Client: The target is an inhibitor I9 domain-containing protein from Russulaceae: MSATGSTIPLHHSYIVVFKKSASDEVINDQAEKVNLNGGTVERKFSSTLLRGFSAEIPNTYLMTLQQSLTQDDSQIDYIEPDSTVTTQMT
The starting nanobody, numbered sequentially, is: QVQLQESGGGLVQAGDSLRLSCTTSGSILSLDVVGWFRQAPGEEREFGASILRSGVTHYADSVKGRFTISRDNAKNTVYLQMNSLKAEDTAVYYCAAASDNLGQYSEDDLYWGQGTQVTVSS

In silico complex, binder last:
């Protein structure tokens, strides 16, 4: 099995959205954990419209985050794909 | 600089429907998220609904099942369809958006419309 066909895909970017009770410190701490676990945080949101961040997140760490959503103490509300347009040489 | 303009508010009876519109001055696809808030007199402004660039929607529990957010990308317009209106839905409704051109967005970085009044009489 080989990975073929795409050299500059849409990256696996996600918006991680927190419960509105989550502090900015909680959001920043989770964003740093994403960076430490092989991801790349792109944008942060600390507003009443959206609280969280967008990031490229490796699949293995994404699974960990999604599993944490089942915990009562999770501050994360939901995680959704963040489709972004990439510039490609074509 | 994004400018947002709401329209479609008015006076209606309980049980009626209304559709609000929010037209953006630039491409709606340059916005990470667009949403609707509302504020009744003497109350805090509260979140109602949002639509992400991907098309994913989210709703406050108080409006879920009755309100639907949608958009028309060609018209750079976000809609709020409000069904089964109740007296407690009376408020000024505000459109808000976050652009994708900043690395961090706080409350002061949001773009807001001027609001449109919805009044539901019982």
């Amino acid at each position: 099995m080989s990975a073929t066909g795409s050299t500059i895909p849409l990256h696996h970017s996600y918006i991680v959205v927190f419960k509105k009770s989550a502090s900015d410190e909680v959001i920043n701490d989770q964003a740093e954990k994403v960076n430490l676990n092989g991801g790349t945080v792109e944008r942060k949101f600390s507003s009443t419209l959206l609280r969280g961040f967008s990031a490229e997140i490796p699949n293995t760490y994404l699974m960990t985050l999604q599993q944490s959503l089942t915990q009562d103490d999770s501050q994360i509300d939901y995680i959704e794909p963040d489709s972004t347009v990439t510039t490609q040489m074509t | 600089q994004v400018q947002l303009q709401e329209s479609g508010g008015g006076l209606v009876q309980a049980g009626d429907s209304l559709r609000l519109s929010c037209t953006t001055s630039g491409s709606i696809l340059s916005l990470d998220v667009v949403g609707w808030f509302r504020q009744a007199p003497g109350e805090e402004r509260e979140f109602g609904a949002s639509i992400l660039r991907s098309g994913v929607t989210h709703y406050a529990d108080s409006v879920k099942g009755r309100f639907t957010i949608s958009r028309d990308n060609a018209k750079n317009t976000v809609y709020l369809q409000m069904n089964s209106l109740k007296a407690e839905d009376t408020a000024v409704y505000y459109c808000a958006a976050a652009s994708d051109n900043l690395g961090q967005y706080s409350e002061d970085d949001l773009y807001w419309g001027q609001g449109t009044q919805v009044t539901v009489s019982s």

Consultant: All structures and binding effects here are model predictions, so experiments might show something different.

Client: What does D32S/S106R do?

Consultant: Predicted binding is sharply reduced, with no reliable pose. In the binder's CDR1, Asp32 forms a salt bridge with target Arg43 that serine cannot keep. Ser106 in CDR3 only grazes the target, but either mutation could be responsible.

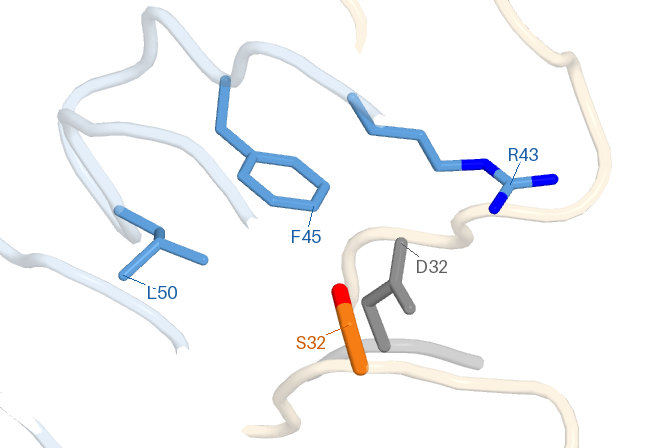
D32S near target Arg43, Phe45 and Leu50, with the old side chain gray, the new one orange and target residues blue. Throughout, dashed lines are the polar contacts of just the one model drawn; the text counts only contacts that most of the models share.

Client: And D100E/Y105F/E107R, all in CDR3?

Consultant: This variant is far less likely to bind, by the model, and has no convincing placement. Binder Tyr105 lies against target Arg43 and Phe45, while Glu107 hydrogen-bonds to target Thr48. Arginine cannot accept hydrogen bonds as glutamate does, which may explain the loss.

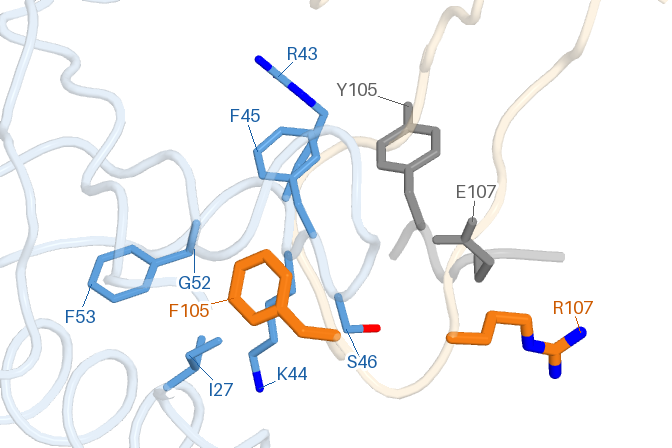
Y105F/E107R laid onto the earlier pose, near target Arg43, Lys44, Phe45 and Ser46.

Client: What about H58D in CDR2?

Consultant: It comes out ahead in the prediction and becomes the reference. Binder His58 rests on target Tyr78, whereas aspartate forms a salt bridge with target Lys20, the likely source of the gain. Binder Val56 takes up contact with Tyr78.

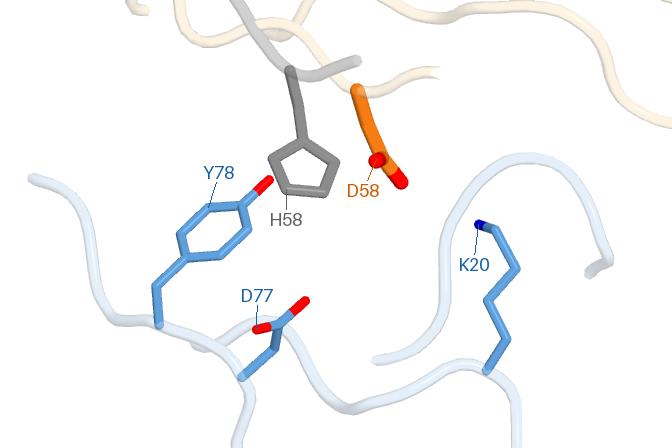
H58D with target Lys20, Asp77 and Tyr78.

Client: How does D32L fare?

Consultant: It is predicted to be very damaging, leaving no dependable pose. Leucine removes a like-charge approach to target Asp82, but also the salt bridge to target Arg43. As the only mutation, it suggests that this pairing matters more.

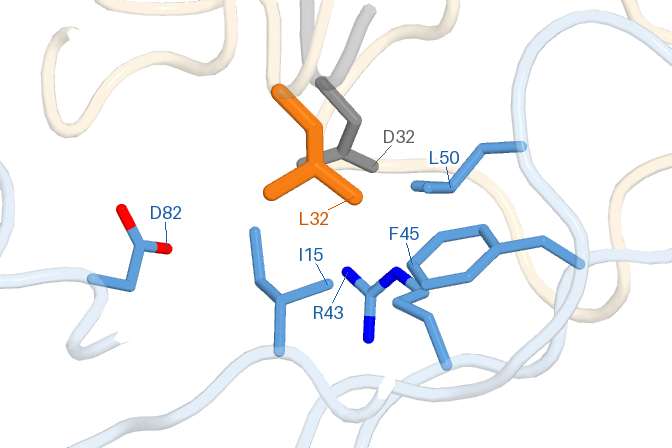
D32L near target Arg43, Phe45 and Asp82.

Client: And D32Q/D100W/L102K?

Consultant: The variant falls far behind in the prediction. Binder Gln32 still touches target Phe45 but has no charge to pair with Arg43. Binder Trp100 packs against that arginine and adds a backbone hydrogen bond, apparently without compensating, while Lys102 only brushes it.

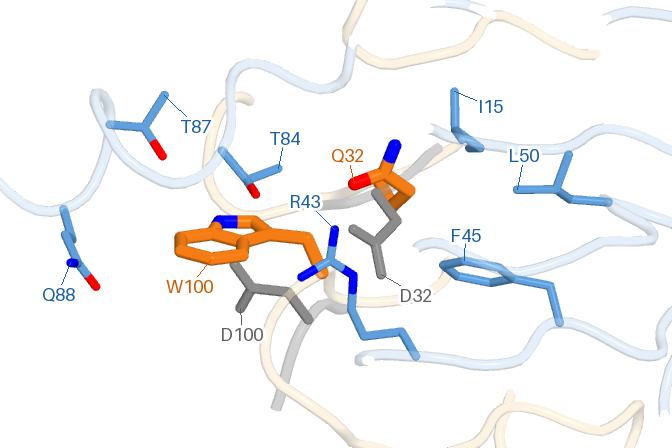
D32Q/D100W near target Ile15, Arg43 and Phe45.

Client: What happens with A98L in CDR3?

Consultant: Predicted binding is reduced. Alanine and leucine both contact target Phe45, so the added bulk finds no new partner. Crowding is possible, and binder Asp58 now sits near the like charge of target Asp77.

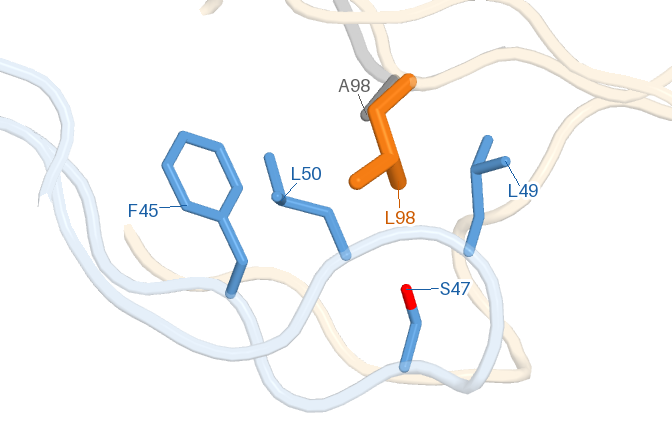
A98L with target Phe45, Ser47, Leu49 and Leu50.

Client: What about V56R/G103L/E107D?

Consultant: These are predicted to be advantageous together, and all enter the reference. The shorter binder Asp107 keeps the hydrogen bonds to target Thr48 and adds bonding to Ser47, plausibly securing that edge. Binder Arg56 retains target Tyr78 but leaves Glu80, which binder Ser54 now bonds to. Binder Leu103 preserves the backbone pairing with target Lys44. No single mutation can be credited.

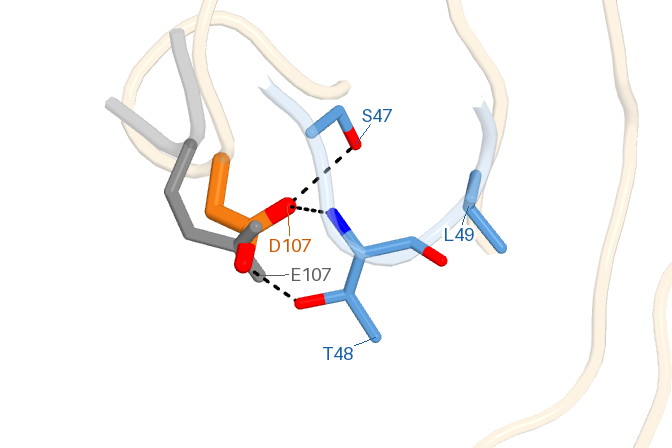
E107D with target Ser47, Thr48 and Leu49.

Client: And L102P/L103I/D107I?

Consultant: Predicted binding drops steeply, and the pose shifts. Binder positions 102 and 103 lose their backbone hydrogen bonds to target Arg43 and Lys44, and Ile107 cannot replace aspartate's bonds to Ser47 and Thr48. Proline, lacking a backbone NH, may also disturb the loop.

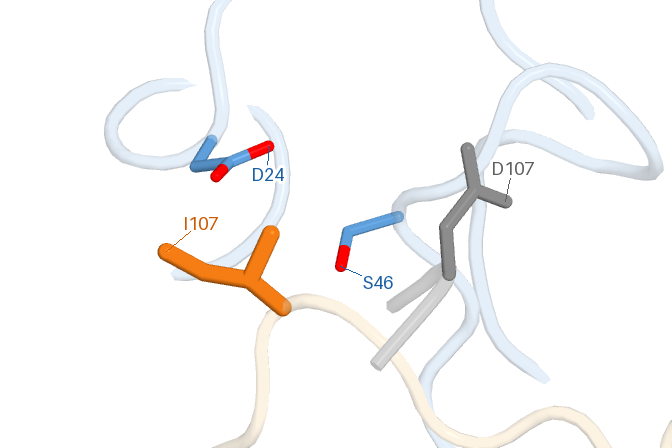
D107I near target Asp24 and Ser46, with the old binder laid onto the new pose.

Client: How about L52F/Y59N/L103F?

Consultant: This variant is less likely to bind, by the model. Binder Phe52 meets target Leu50 and Tyr78 just as leucine does, and position 59 has no lasting contact either way. Binder Phe103 even adds packing against target Glu42 and Arg43, so the contacts don't explain the decline.

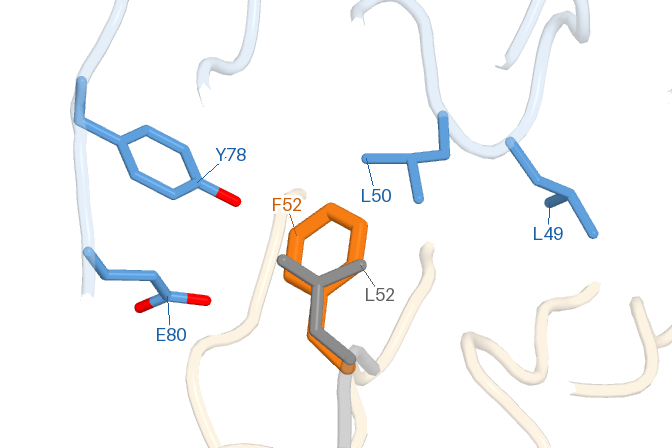
L52F with target Leu49, Leu50, Tyr78 and Glu80.

Client: What does A96L/L103E do?

Consultant: It comes out far behind in the prediction. Binder Glu103 keeps the backbone bond to target Lys44, but binder Ser99 and Leu102 lose theirs to Arg43. An acid near target Glu42 may be unfavorable, or binder Leu96, which scarcely reaches the target, may distort the base of CDR3.

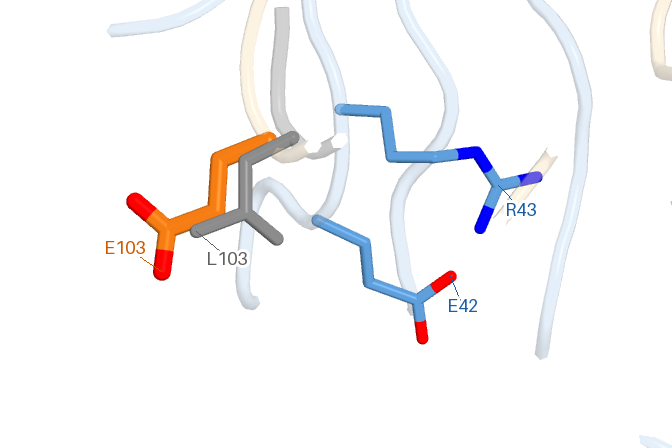
L103E with target Glu42 and Arg43.

Client: And D100W/S106N/L110R?

Consultant: Predicted binding is greatly reduced, and no trustworthy pose emerges. Binder Asp100 and Ser106 are peripheral, whereas Leu110 sits against target Leu49. Putting a charge on that hydrophobic contact is a plausible cause, though not an isolated one.

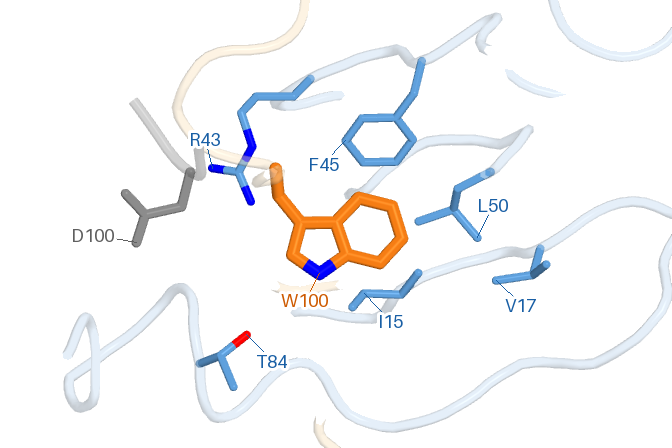
D100W near target Ile15, Arg43 and Phe45.

Client: What about Q104Y/Y105M?

Consultant: Predicted binding is about unchanged, so the reference stays. Binder Tyr104 lies along target Lys44, as glutamine does. Binder Met105 keeps the backbone bonds to target Lys44 and Ser46, packs against Phe45 and Ser47, and reaches Leu50. An aromatic ring therefore seems optional at 105.

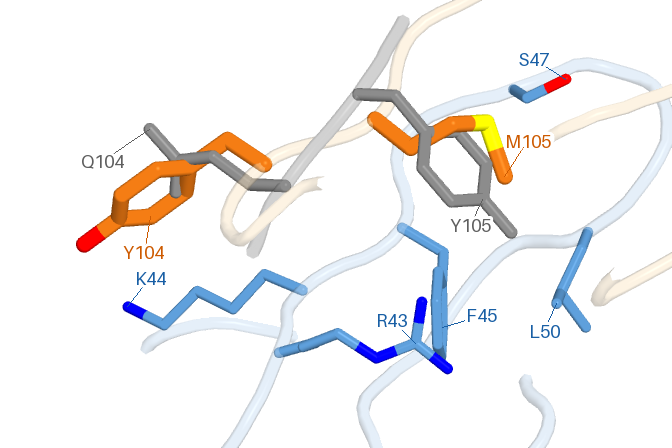
Q104Y/Y105M with target Lys44, Phe45, Ser47 and Leu50.

Client: How does S54A/D107T fare?

Consultant: The pair is predicted to be strongly damaging. Binder Ala54 lacks the hydroxyl that bonds to target Glu80, and Thr107 loses the bonds to target Ser47 and Thr48. Backbone bonds from binder 102 and 103 also disappear, suggesting that CDR3 loosens.

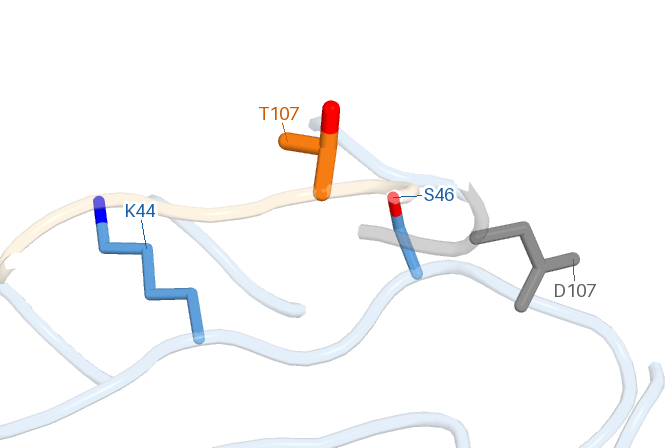
D107T near target Lys44 and Ser46, with the old binder laid onto the new pose.

Client: And D32Y/A96G?

Consultant: The model makes this variant much less likely to bind. Binder Tyr32 contacts target Ile15, Arg43 and Phe45, but trades the Arg43 salt bridge for a neutral hydrogen bond. Extra packing apparently cannot replace the charge, although binder Gly96 may share the blame.

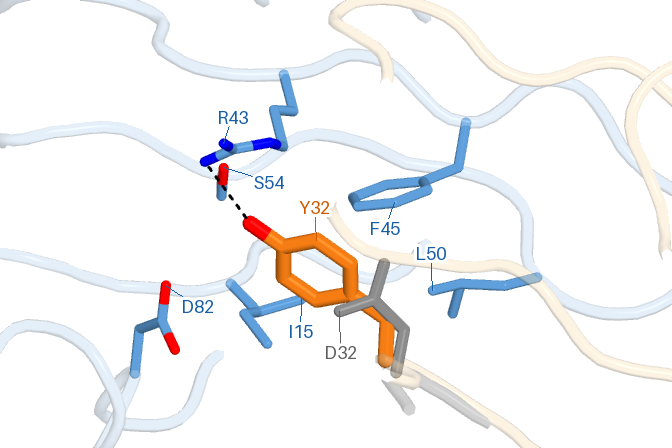
D32Y with target Ile15, Arg43 and Phe45.

Client: What happens with A96G/A97V?

Consultant: Predicted binding is heavily reduced. Both binder positions only skim target Leu49, before and after, so the contacts offer no explanation. These alanines may help shape the base of CDR3.

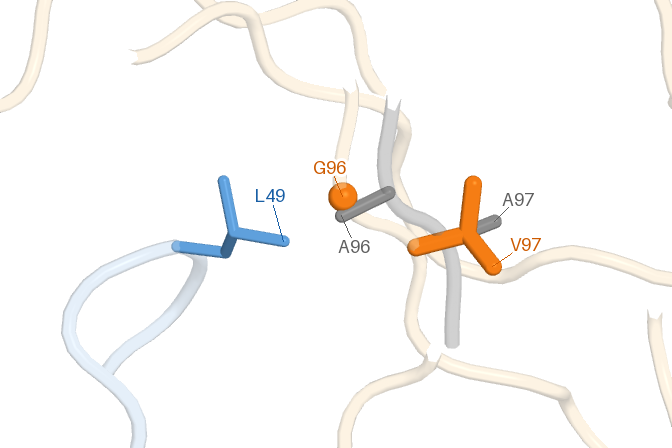
A96G/A97V near target Leu49.

Client: And R53H in CDR2?

Consultant: It is predicted to be tolerated, with no clear gain, and is not kept. Binder Arg53 forms a salt bridge with target Asp82, while histidine hydrogen-bonds to Ser83 instead. Both touch target Thr84, and the exchange appears roughly even.

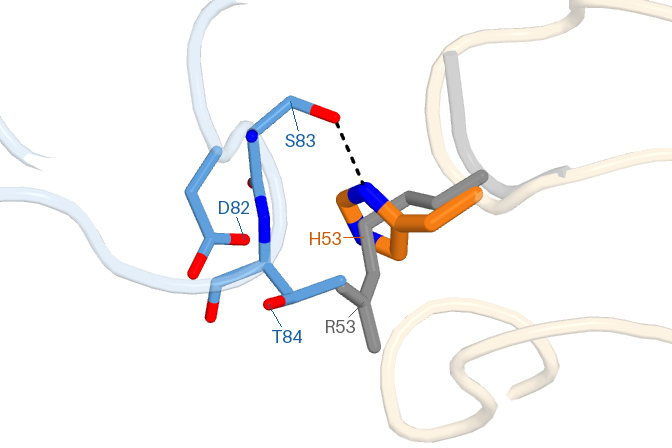
R53H with target Asp82, Ser83 and Thr84.

Client: What about S99D/D107S?

Consultant: This lands far behind in the prediction, without a credible pose. Binder Ser99 has a backbone bond with target Arg43, which a new side chain could disturb. Serine at binder 107 may be too short, or lack the charge, to hold target Ser47 and Thr48.

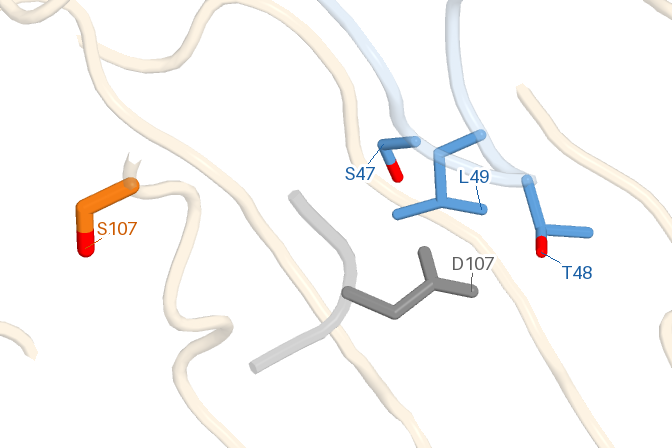
D107S laid onto the earlier pose, near target Ser47, Thr48 and Leu49.

Client: How does I28L/Q104Y do?

Consultant: Predicted binding is improved, making this the reference. Binder Tyr104 keeps glutamine's contact with target Lys44 and extends to Ser46, while position 28 in CDR1 has no persistent contact either way. The broader ring may help, but Q104Y brings no gain alongside Y105M, so the credit is uncertain.

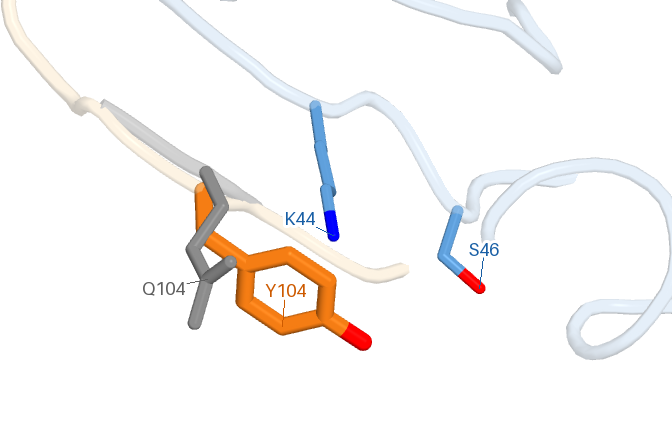
Q104Y with target Lys44 and Ser46.

Client: And G35F/S50I/L102F?

Consultant: The combination is predicted to be severely damaging, and its pose is unresolved. Binder Gly35 and Ser50 lie just beside target Leu49, where larger side chains may not fit. Phenylalanine at binder 102 could also upset the backbone bond to target Arg43.

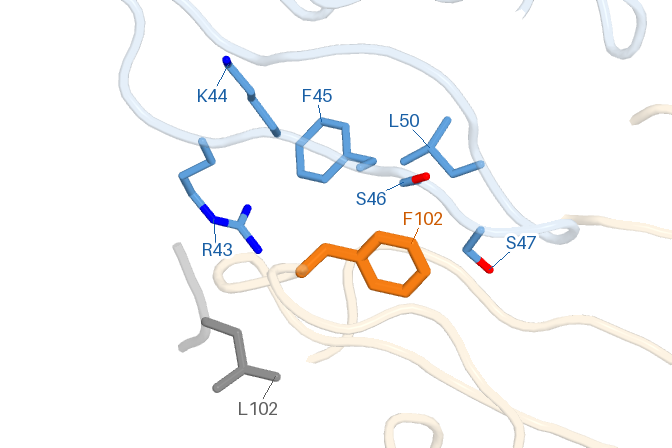
L102F laid onto the earlier pose, near target Arg43, Lys44 and Phe45.

Client: Which design is best overall?

Consultant: The one carrying I28L/V56R/H58D/G103L/Q104Y/E107D. It is far ahead of the start in the prediction, with moderate confidence in its interface.
Its sequence is: QVQLQESGGGLVQAGDSLRLSCTTSGSLLSLDVVGWFRQAPGEEREFGASILRSGRTDYADSVKGRFTISRDNAKNTVYLQMNSLKAEDTAVYYCAAASDNLLYYSDDDLYWGQGTQVTVSS

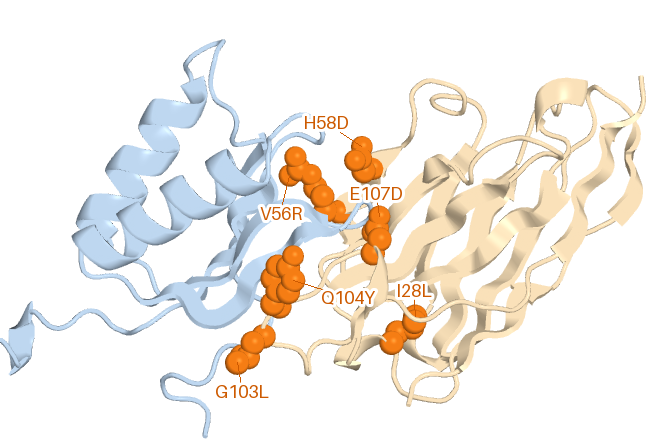
The final complex, with the target pale blue, the binder pale orange and side chains that differ from the start as orange spheres.

Client: So what does this target want from a binder?

Consultant: The predictions favor a CDR3 that pairs its backbone with the target strand at Arg43, Lys44 and Ser46, through binder positions 99, 102, 103 and 105. They favor aspartates at binder 32 for target Arg43, at 58 for Lys20, and at 107 for Ser47 and Thr48, plus a hydroxyl at 54 for Glu80.

Hydrophobic binder residues Val33, Phe37, Phe47 and Leu110 cover target Leu49, while Leu52 meets Leu50 and Tyr78. Tyrosine appears to suit binder 104, position 105 seems to accept tyrosine or methionine, and 53 takes arginine or histidine.

Avoid removing the charge at binder 32 or putting leucine at 98. On less direct evidence, the predictions also discourage losing the acid at 107, proline in the paired stretch, changes to Ala96, and added bulk or charge beside target Leu49.